# Designing an Antibody Fv against an N-Acetyltransferase

The target is an N-acetyltransferase from Microbacteriaceae, possibly a single domain of the full protein.

Target sequence: MSTMIRNEPGQNRYTIALDDQVAGFADYRLEGSRIVFTRTEVDPRRRKAGLAGALVEYALDDVRTSSALTVVPQCTFVAHFIDAHPDYQELVDRG

Starting antibody, heavy (VH) then light (VL) chain: VH: EVQLEESGGGLVTPGGSLRLSCAASGYSISDSFMSWVRQTPEKRLEWVAFITFDGRSTSYPDTVKGRFTISRDDAKNTLYLQMSSLQSEDTAMYYCTRWGEKGYEYWGRGTTLTVSS VL: QAVVTQESALTTSPGETVTLTCRSSTGALTEADFFNWVQEKPDHLFTGLIGAENNRAAGVPVRFSGSLIGGKAALTITGAQTEDEAIYFCALEIDIAVVFGGGTKLTVL

Here is the predicted structure of the unmutated complex.
Amino acid sequence: MSTMIRNEPGQNRYTIALDDQVAGFADYRLEGSRIVFTRTEVDPRRRKAGLAGALVEYALDDVRTSSALTVVPQCTFVAHFIDAHPDYQELVDRG
Amino acid sequence: EVQLEESGGGLVTPGGSLRLSCAASGYSISDSFMSWVRQTPEKRLEWVAFITFDGRSTSYPDTVKGRFTISRDDAKNTLYLQMSSLQSEDTAMYYCTRWGEKGYEYWGRGTTLTVSS
Amino acid sequence: QAVVTQESALTTSPGETVTLTCRSSTGALTEADFFNWVQEKPDHLFTGLIGAENNRAAGVPVRFSGSLIGGKAALTITGAQTEDEAIYFCALEIDIAVVFGGGTKLTVL
């Protein structure tokens, strides 16, 4: 089983795929210098595989390294992820 | 306000077929994982069908596999359950549900299927 | 197939804290297991309460919380209200399947 996570800027979402089938996404909206994460959905049949955590971790790392955007965690999963992984708080605090 | 409204239930003899519909309003089912869940006369809840947000994957418990088919029409904001080879054990109230990180978040009011000779 | 077991009935009073439990025949639940809580009120009114990672569904009062206690899934109602009188089902996700418990009838007197 292969896992692929990527940003799909044409659809304003990060996706996670298993064996080339999309199994989840993290939606965002760009507002100036802000990236607002609005919704995280993953295949509930695969919850024990940790897809939502892997997807959000990748997305936040991508925002950190590939942009100067400030993260707005409107999605409760992303907000809780940042609370559980405080190193990502710097992305919310970007100015 | 989100509403899910099931329809198409009725009385069917064993071996018969029926299609249930679930019309959603106040919410687009596009990009949602959807399920059908039934409550038997004994008040047990049983999951019976699941479909992915893009419609490319479905799953069923062994009790209905090969007899039930879930489908979606996102343009009509409607979920379907095609049932065939119906048995008395399929008698239940059938609910359409949205499935996501918050579980079975939205439920319809149900539609009743009775399979009886 | 896994069997999910809940108390058949519990009684509480307004203002009291009550905890409903849910266990699996496959063994003790851990943080890696996912379970859901659903409320049924009279005339087949189903409402989702708690989802994965104990996420409370929209509009669900904060008095409802999910947790893991002693290898069982738990739904705690802190300060029960008379409108909380209902049947509560838990659901356990096992691989690609979902197994519901038999439901707990909560009476609030």

Nothing here was tested at the bench: every structure, contact and effect on binding described below is the output of a structure prediction model.

## CDR-H2 aromatics and the light-chain loops

The first mutant combines heavy F53Q with light I96V; residues are numbered sequentially along each chain. The pair is disfavored by the calculation, so the start remains the running best. Heavy F53, in CDR-H2, lies against target V22 and F25, while light I96, in CDR-L3, rests on target R45. The model places neither new side chain reliably, so the new contacts cannot be read. A likely factor is that glutamine swaps a nonpolar ring for a polar chain beside V22 and F25.

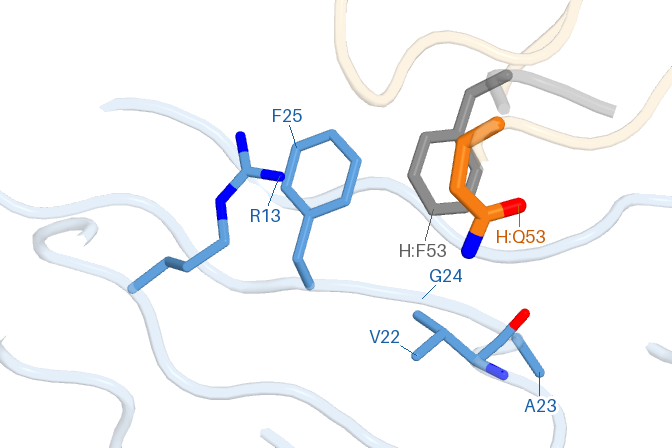
Heavy F53Q with target R13, V22, A23, G24 and F25; the old side chain is gray, the new one orange and the target blue. Throughout, dashed lines are the polar contacts of just the one model drawn; a bond that most other predictions lack is treated as absent in the text.

Next come heavy F50L + heavy G100T. Predicted affinity is lower, and the mutant is dropped. Heavy F50, also in CDR-H2, covers target D43, P44 and R45. Heavy G100, in CDR-H3, offers a backbone hydrogen bond to target R47. Neither replacement has a dependable position in the model. Leucine is nonpolar like phenylalanine but has no aromatic ring, which may matter next to P44 and R45; the share due to G100T is unknown.

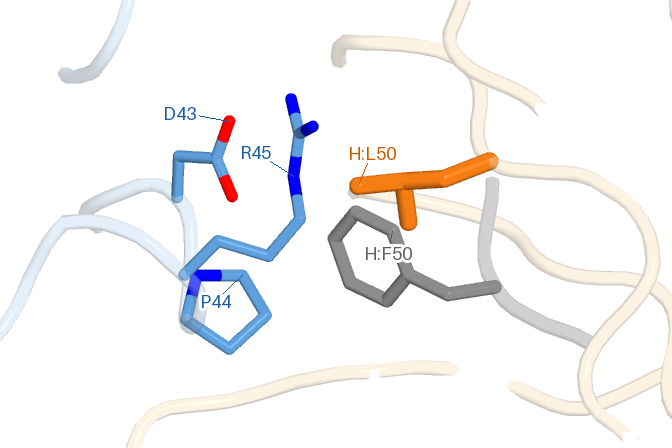
Heavy F50L with target D43, P44 and R45.

The third mutant changes two light-chain residues, F34N + I96E. It is favored by the calculation and becomes the running best. In CDR-L1, F34 lay against target R47 and K48; N34 keeps the R47 contact, and its side chain hydrogen-bonds to the backbone of P44. In CDR-L3, I96 rested on R45, whereas E96 forms a salt bridge with R46. Nearby, light E53 gains a salt bridge with R47 as light E93 loses its own, and heavy G100 gives up its backbone bond to R47. The plausible reason is polarity: this patch of the target is rich in arginine and lysine, and suits polar or acidic partners better than greasy ones.

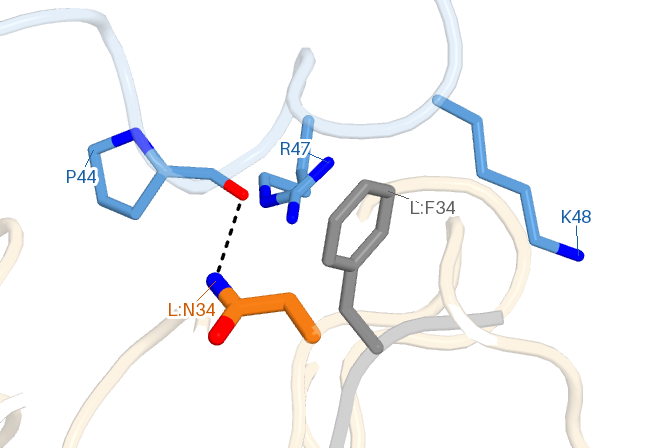
Light F34N with target P44, R47 and K48.

Heavy F50Y + heavy G100R returns to two earlier positions. The calculation strongly disfavors it, and the running best stands. F50 still covers D43, P44 and R45, but G100 now only grazes target E41. The model has no trustworthy placement for Y50 or R100. Tyrosine keeps the ring and adds a polar hydroxyl, while arginine puts a long, charged chain where glycine had none. Either could be costly, and the pair does not separate them.

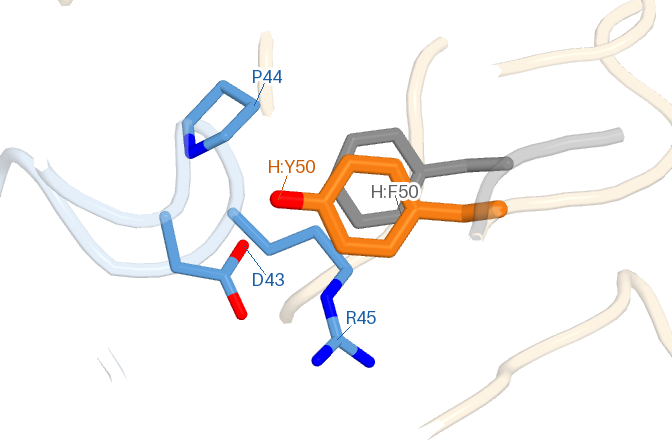
Heavy F50Y with target D43, P44 and R45.

## Charged and polar positions around the arginines

Heavy S57T + light D33S is the next mutant. Predicted affinity is lower, and it is not kept. Heavy S57, in CDR-H2, hydrogen-bonds to target R45; light D33, in CDR-L1, forms a salt bridge with target K48. Both new side chains are left without a clear pose. Serine carries no charge to pair with K48, which probably hurts, although S57T may contribute too.

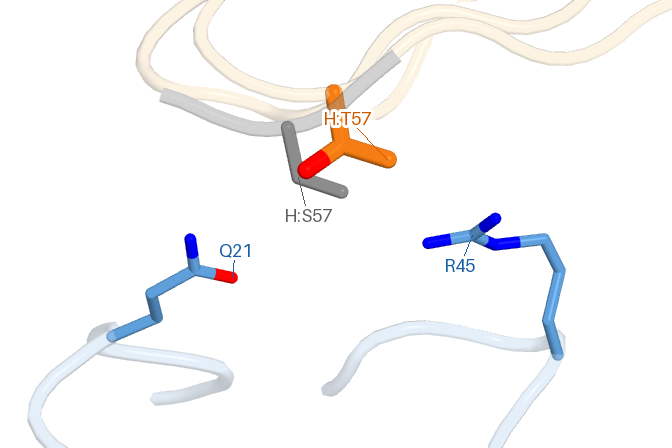
Heavy S57T with target Q21 and R45.

In heavy D31Y + light E53H, two acidic residues are replaced. The mutant is strongly disfavored by the calculation and set aside. Heavy D31, in CDR-H1, pairs with target R13, touches F25 and makes a backbone hydrogen bond to R39. Light E53, in CDR-L2, pairs with R47 and also touches F77. Where the tyrosine and histidine would sit is unclear. The natural inference is that two negative charges facing arginines have been given up at once.

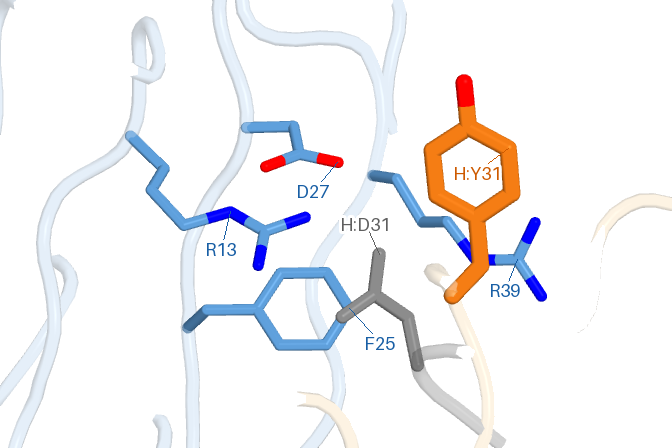
Heavy D31Y with target R13, F25, D27 and R39.

Heavy T52Q + light A32K follows, and it too is disfavored by the calculation; the running best is unchanged. T52, in CDR-H2, makes only passing contact with target Q21, D43 and R45, while the side chain of Q52 hydrogen-bonds to the backbone of V22. In CDR-L1, A32 brushes R47 and K48, and K32 brushes K48 alone. Light D33 and light E53 also lose some of their contact with K48 and R47. A lysine placed near K48 may repel it, and the new hydrogen bond does not make up the loss.

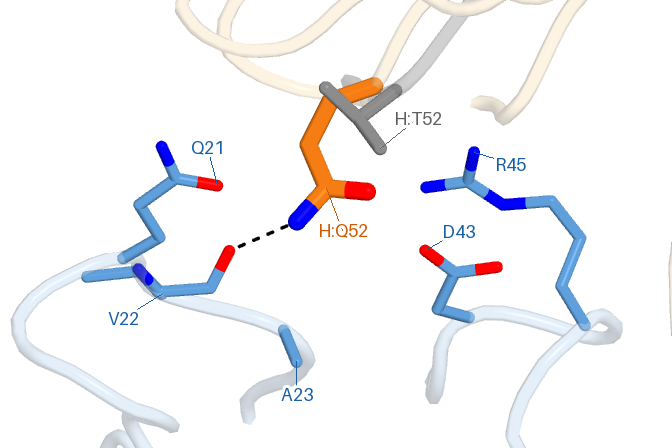
Heavy T52Q with target Q21, V22, A23, D43 and R45.

Now consider heavy S57D + light A32G. This mutant is favored by the calculation and becomes the running best. S57 made a hydrogen bond to R45; D57 forms a salt bridge with it and also touches Q21. G32 brushes R47 and K48 just as the alanine did. Aspartate's negative charge beside an arginine is the likelier source of the gain, though the two mutations were not tried apart.

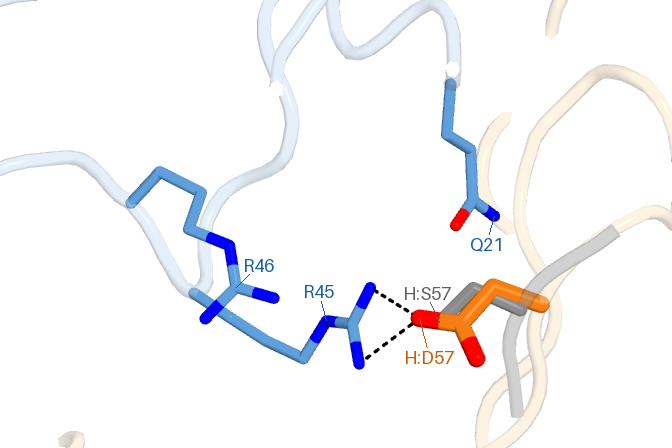
Heavy S57D with target Q21, R45 and R46.

## Light-chain loops and the edge of CDR-H1

Two more light-chain mutations are paired in N55E + E93V. Predicted affinity is higher, and the mutant is carried forward. In CDR-L2, N55 had no steady contact, and E55 lightly touches target T76 and H80. In CDR-L3, both E93 and V93 lie against R45. Heavy S59 gains a hydrogen bond to R45. These changes are modest, and they do not show which mutation matters more.

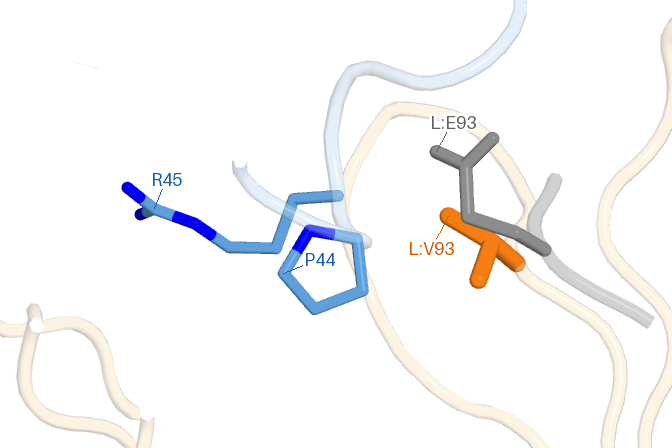
Light E93V with target P44 and R45.

Light G32R + light D33E leaves the predicted affinity about where it was, so the running best is retained. The side chain of R32 hydrogen-bonds to the backbone of K48, which G32 only brushed. E33 keeps the salt bridge of D33 with K48 but not its closer packing. Keeping the negative charge at position 33 may be why little is lost.

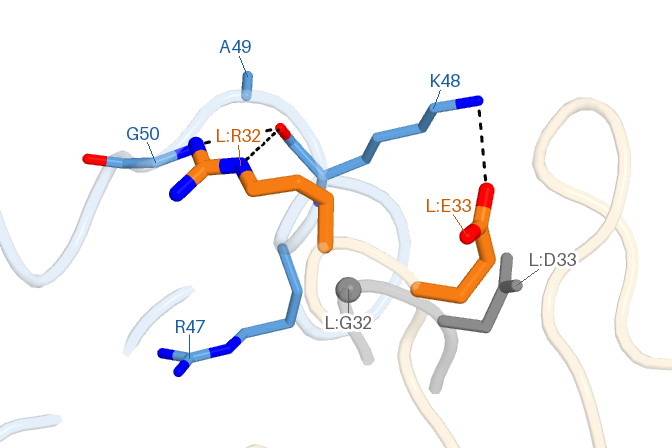
Light G32R and D33E with target R47, K48, A49 and G50.

Heavy S32D + heavy E105D comes next. It is favored by the calculation and becomes the running best. S32, in CDR-H1, had no steady contact, whereas D32 forms a salt bridge with target R39. In CDR-H3, residue 105 has no steady contact before or after. Elsewhere in that loop, E101 gains a backbone hydrogen bond to E41, while R98 loses its salt bridge with the same residue. The new charge pair with R39 is the simplest explanation.

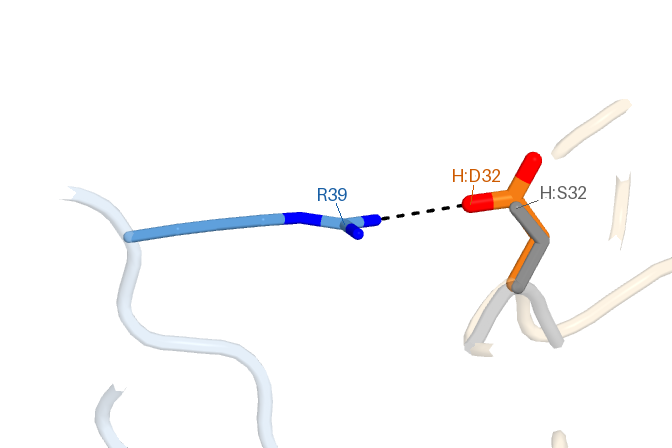
Heavy S32D with target R39.

Heavy D54E + light G32K is disfavored by the calculation and goes no further. D54, in CDR-H2, just reached V22, and E54 lies more fully against it. K32 brushes K48 but no longer R47. Light E53 loses its packing against R47, and heavy D57 now sits near D43, which has the same charge. Crowding of like charges, at either site, could account for the drop.

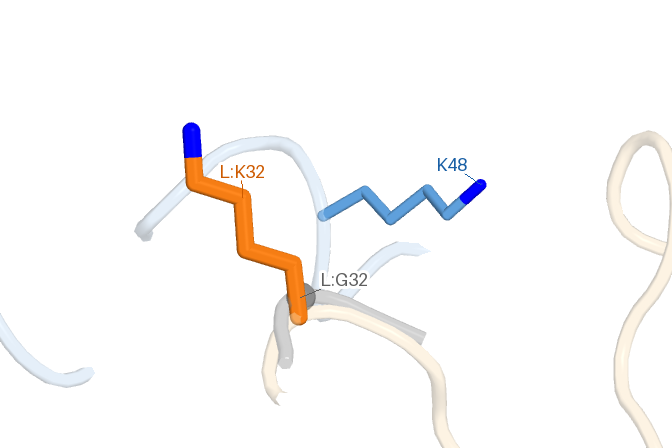
Light G32K with target K48.

With light N34D + light E53D, the calculation sees almost no difference, and the running best stays. D34 gains a salt bridge with R47 but loses the hydrogen bond of N34 to the backbone of P44. D53 loses the salt bridge of E53 with R47 and only skims F77. One charge pair with R47 seems to replace another, which would fit the level result.

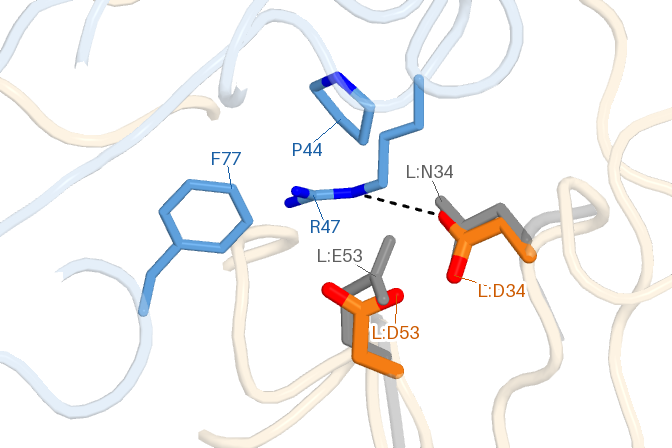
Light N34D and E53D with target P44, R47 and F77.

## CDR-H1 and CDR-H2 together

Heavy D31N + heavy D32G alters neighboring residues in CDR-H1. Predicted affinity is far lower, and the mutant is rejected. D31 had a salt bridge with R13; N31 has a hydrogen bond to it instead, plus a backbone hydrogen bond to R39. D32 had a salt bridge with R39, and G32 has no steady contact. Hydrogen bonds apparently do not replace the two lost negative charges.

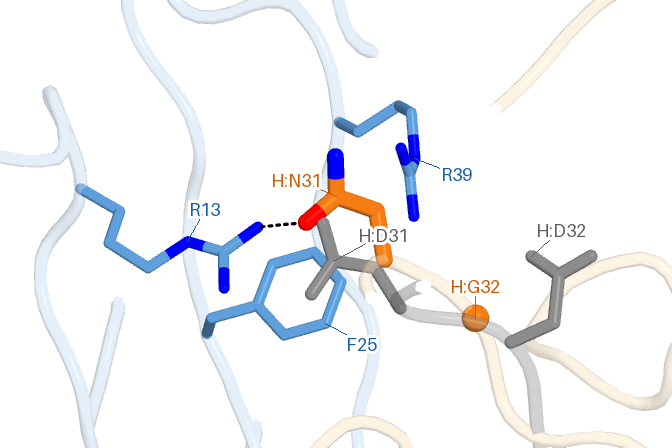
Heavy D31N and D32G with target R13, F25 and R39.

Heavy F33Y + heavy F53L is also strongly disfavored by the calculation, so nothing changes in the running best. F33, in CDR-H1, covers E41, V42, D43 and P44. Y33 loses E41, although its side chain hydrogen-bonds to the backbone of A23 and G24. L53 still touches F25 but no longer V22. The smaller, ringless leucine probably fills less of that site; how much Y33 costs is not isolated.

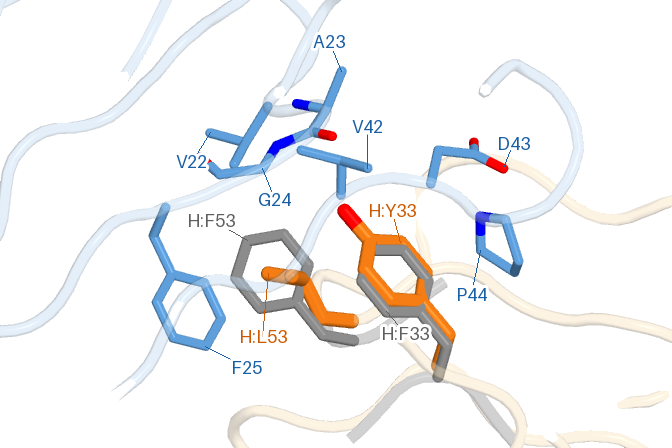
Heavy F33Y and F53L with target V22, A23, G24, F25, V42, D43 and P44.

In heavy R56N + heavy D57L, both changes fall in CDR-H2. The mutant has lower predicted affinity and is discarded. Residue 56 grazes Q21 before and after. D57 had salt bridges with R45 and R46, while L57 merely lies against Q21. Losing the negative charge near two arginines is the likely cost.

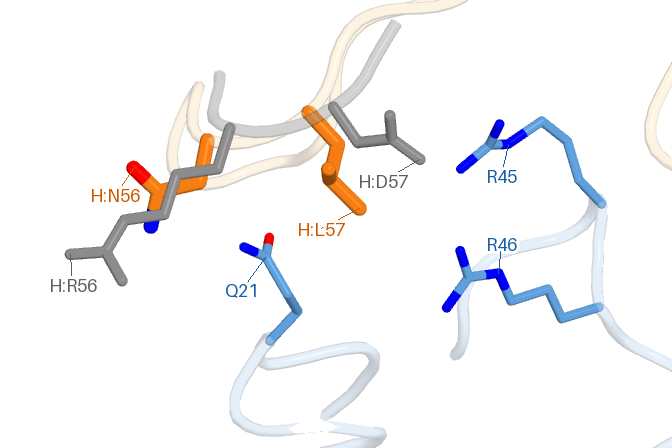
Heavy D57L and R56N with target Q21, R45 and R46.

Heavy F53R + light E53P touches position 53 in both chains. It is strongly disfavored by the calculation, and the running best holds. Heavy F53 lay against V22 and F25; light E53 paired with R47 and touched F77. The model settles on no clear position for either replacement. Arginine brings charge to a nonpolar site, and proline cannot form the salt bridge, so both may contribute.

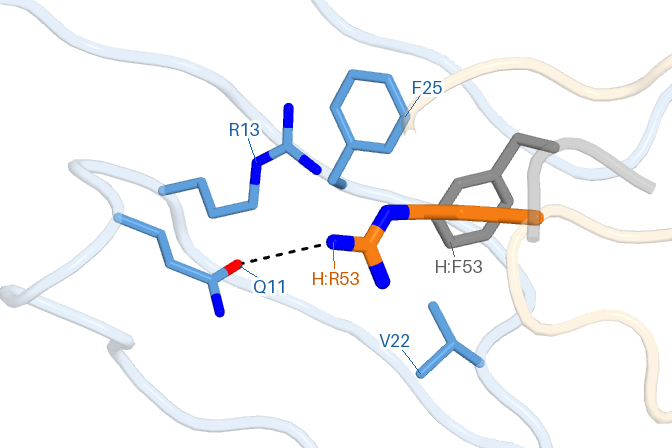
Heavy F53R with target Q11, R13, V22 and F25.

The overall best is therefore the heavy S32D + heavy E105D mutant, which also carries light F34N, I96E, A32G, N55E and E93V and heavy S57D. Its predicted affinity is far higher than that of the start.

Overall best design, heavy then light chain: VH: EVQLEESGGGLVTPGGSLRLSCAASGYSISDDFMSWVRQTPEKRLEWVAFITFDGRDTSYPDTVKGRFTISRDDAKNTLYLQMSSLQSEDTAMYYCTRWGEKGYDYWGRGTTLTVSS VL: QAVVTQESALTTSPGETVTLTCRSSTGALTEGDNFNWVQEKPDHLFTGLIGAENERAAGVPVRFSGSLIGGKAALTITGAQTEDEAIYFCALVIDEAVVFGGGTKLTVL

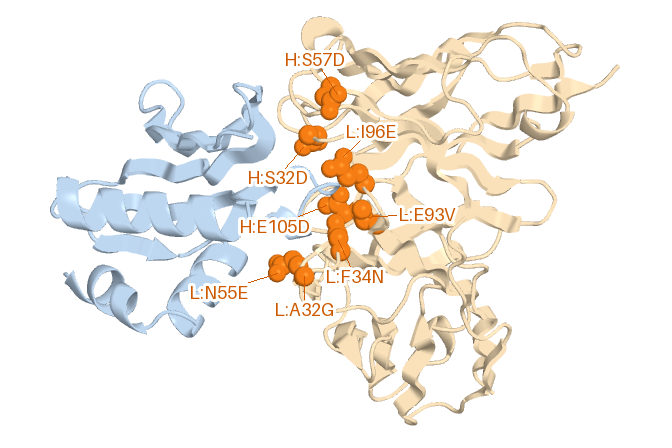
The whole final complex, with the target pale blue, the binder pale orange and the side chains that differ from the start shown as orange spheres.

## What this target wants from a binder

The predictions favor a few aromatic anchors surrounded by negative charge. Heavy F53 sits on V22 and F25, and glutamine, leucine and arginine there all belong to disfavored mutants, so a nonpolar aromatic looks best. Heavy F50 and F33, around D43 and P44, are also best left as phenylalanine, though every change to them came with a second mutation.

Around the anchors, the target's arginines and lysine call for acidic partners. Heavy D31 faces R13, heavy D32 faces R39, heavy D57 faces R45 and R46, light E96 faces R46, and light D33 faces K48. At heavy 57, aspartate appears in a favored mutant, while threonine and leucine appear in disfavored ones. At light 33, glutamate is tolerated in its pair and serine is not. Light E53 pairs with R47; aspartate there came out level only alongside N34D, which supplied a charge of its own. Light N34 serves well as a polar contact to P44 and R47.

The predictions advise against removing these acids, putting polar or charged groups at heavy 53, and adding lysine at light 32, close to K48. That last caution is mild, since arginine at the same position was neutral in its pair. A new hydrogen bond is also no guarantee: several disfavored mutants gained one while losing a charge pair or a nonpolar contact.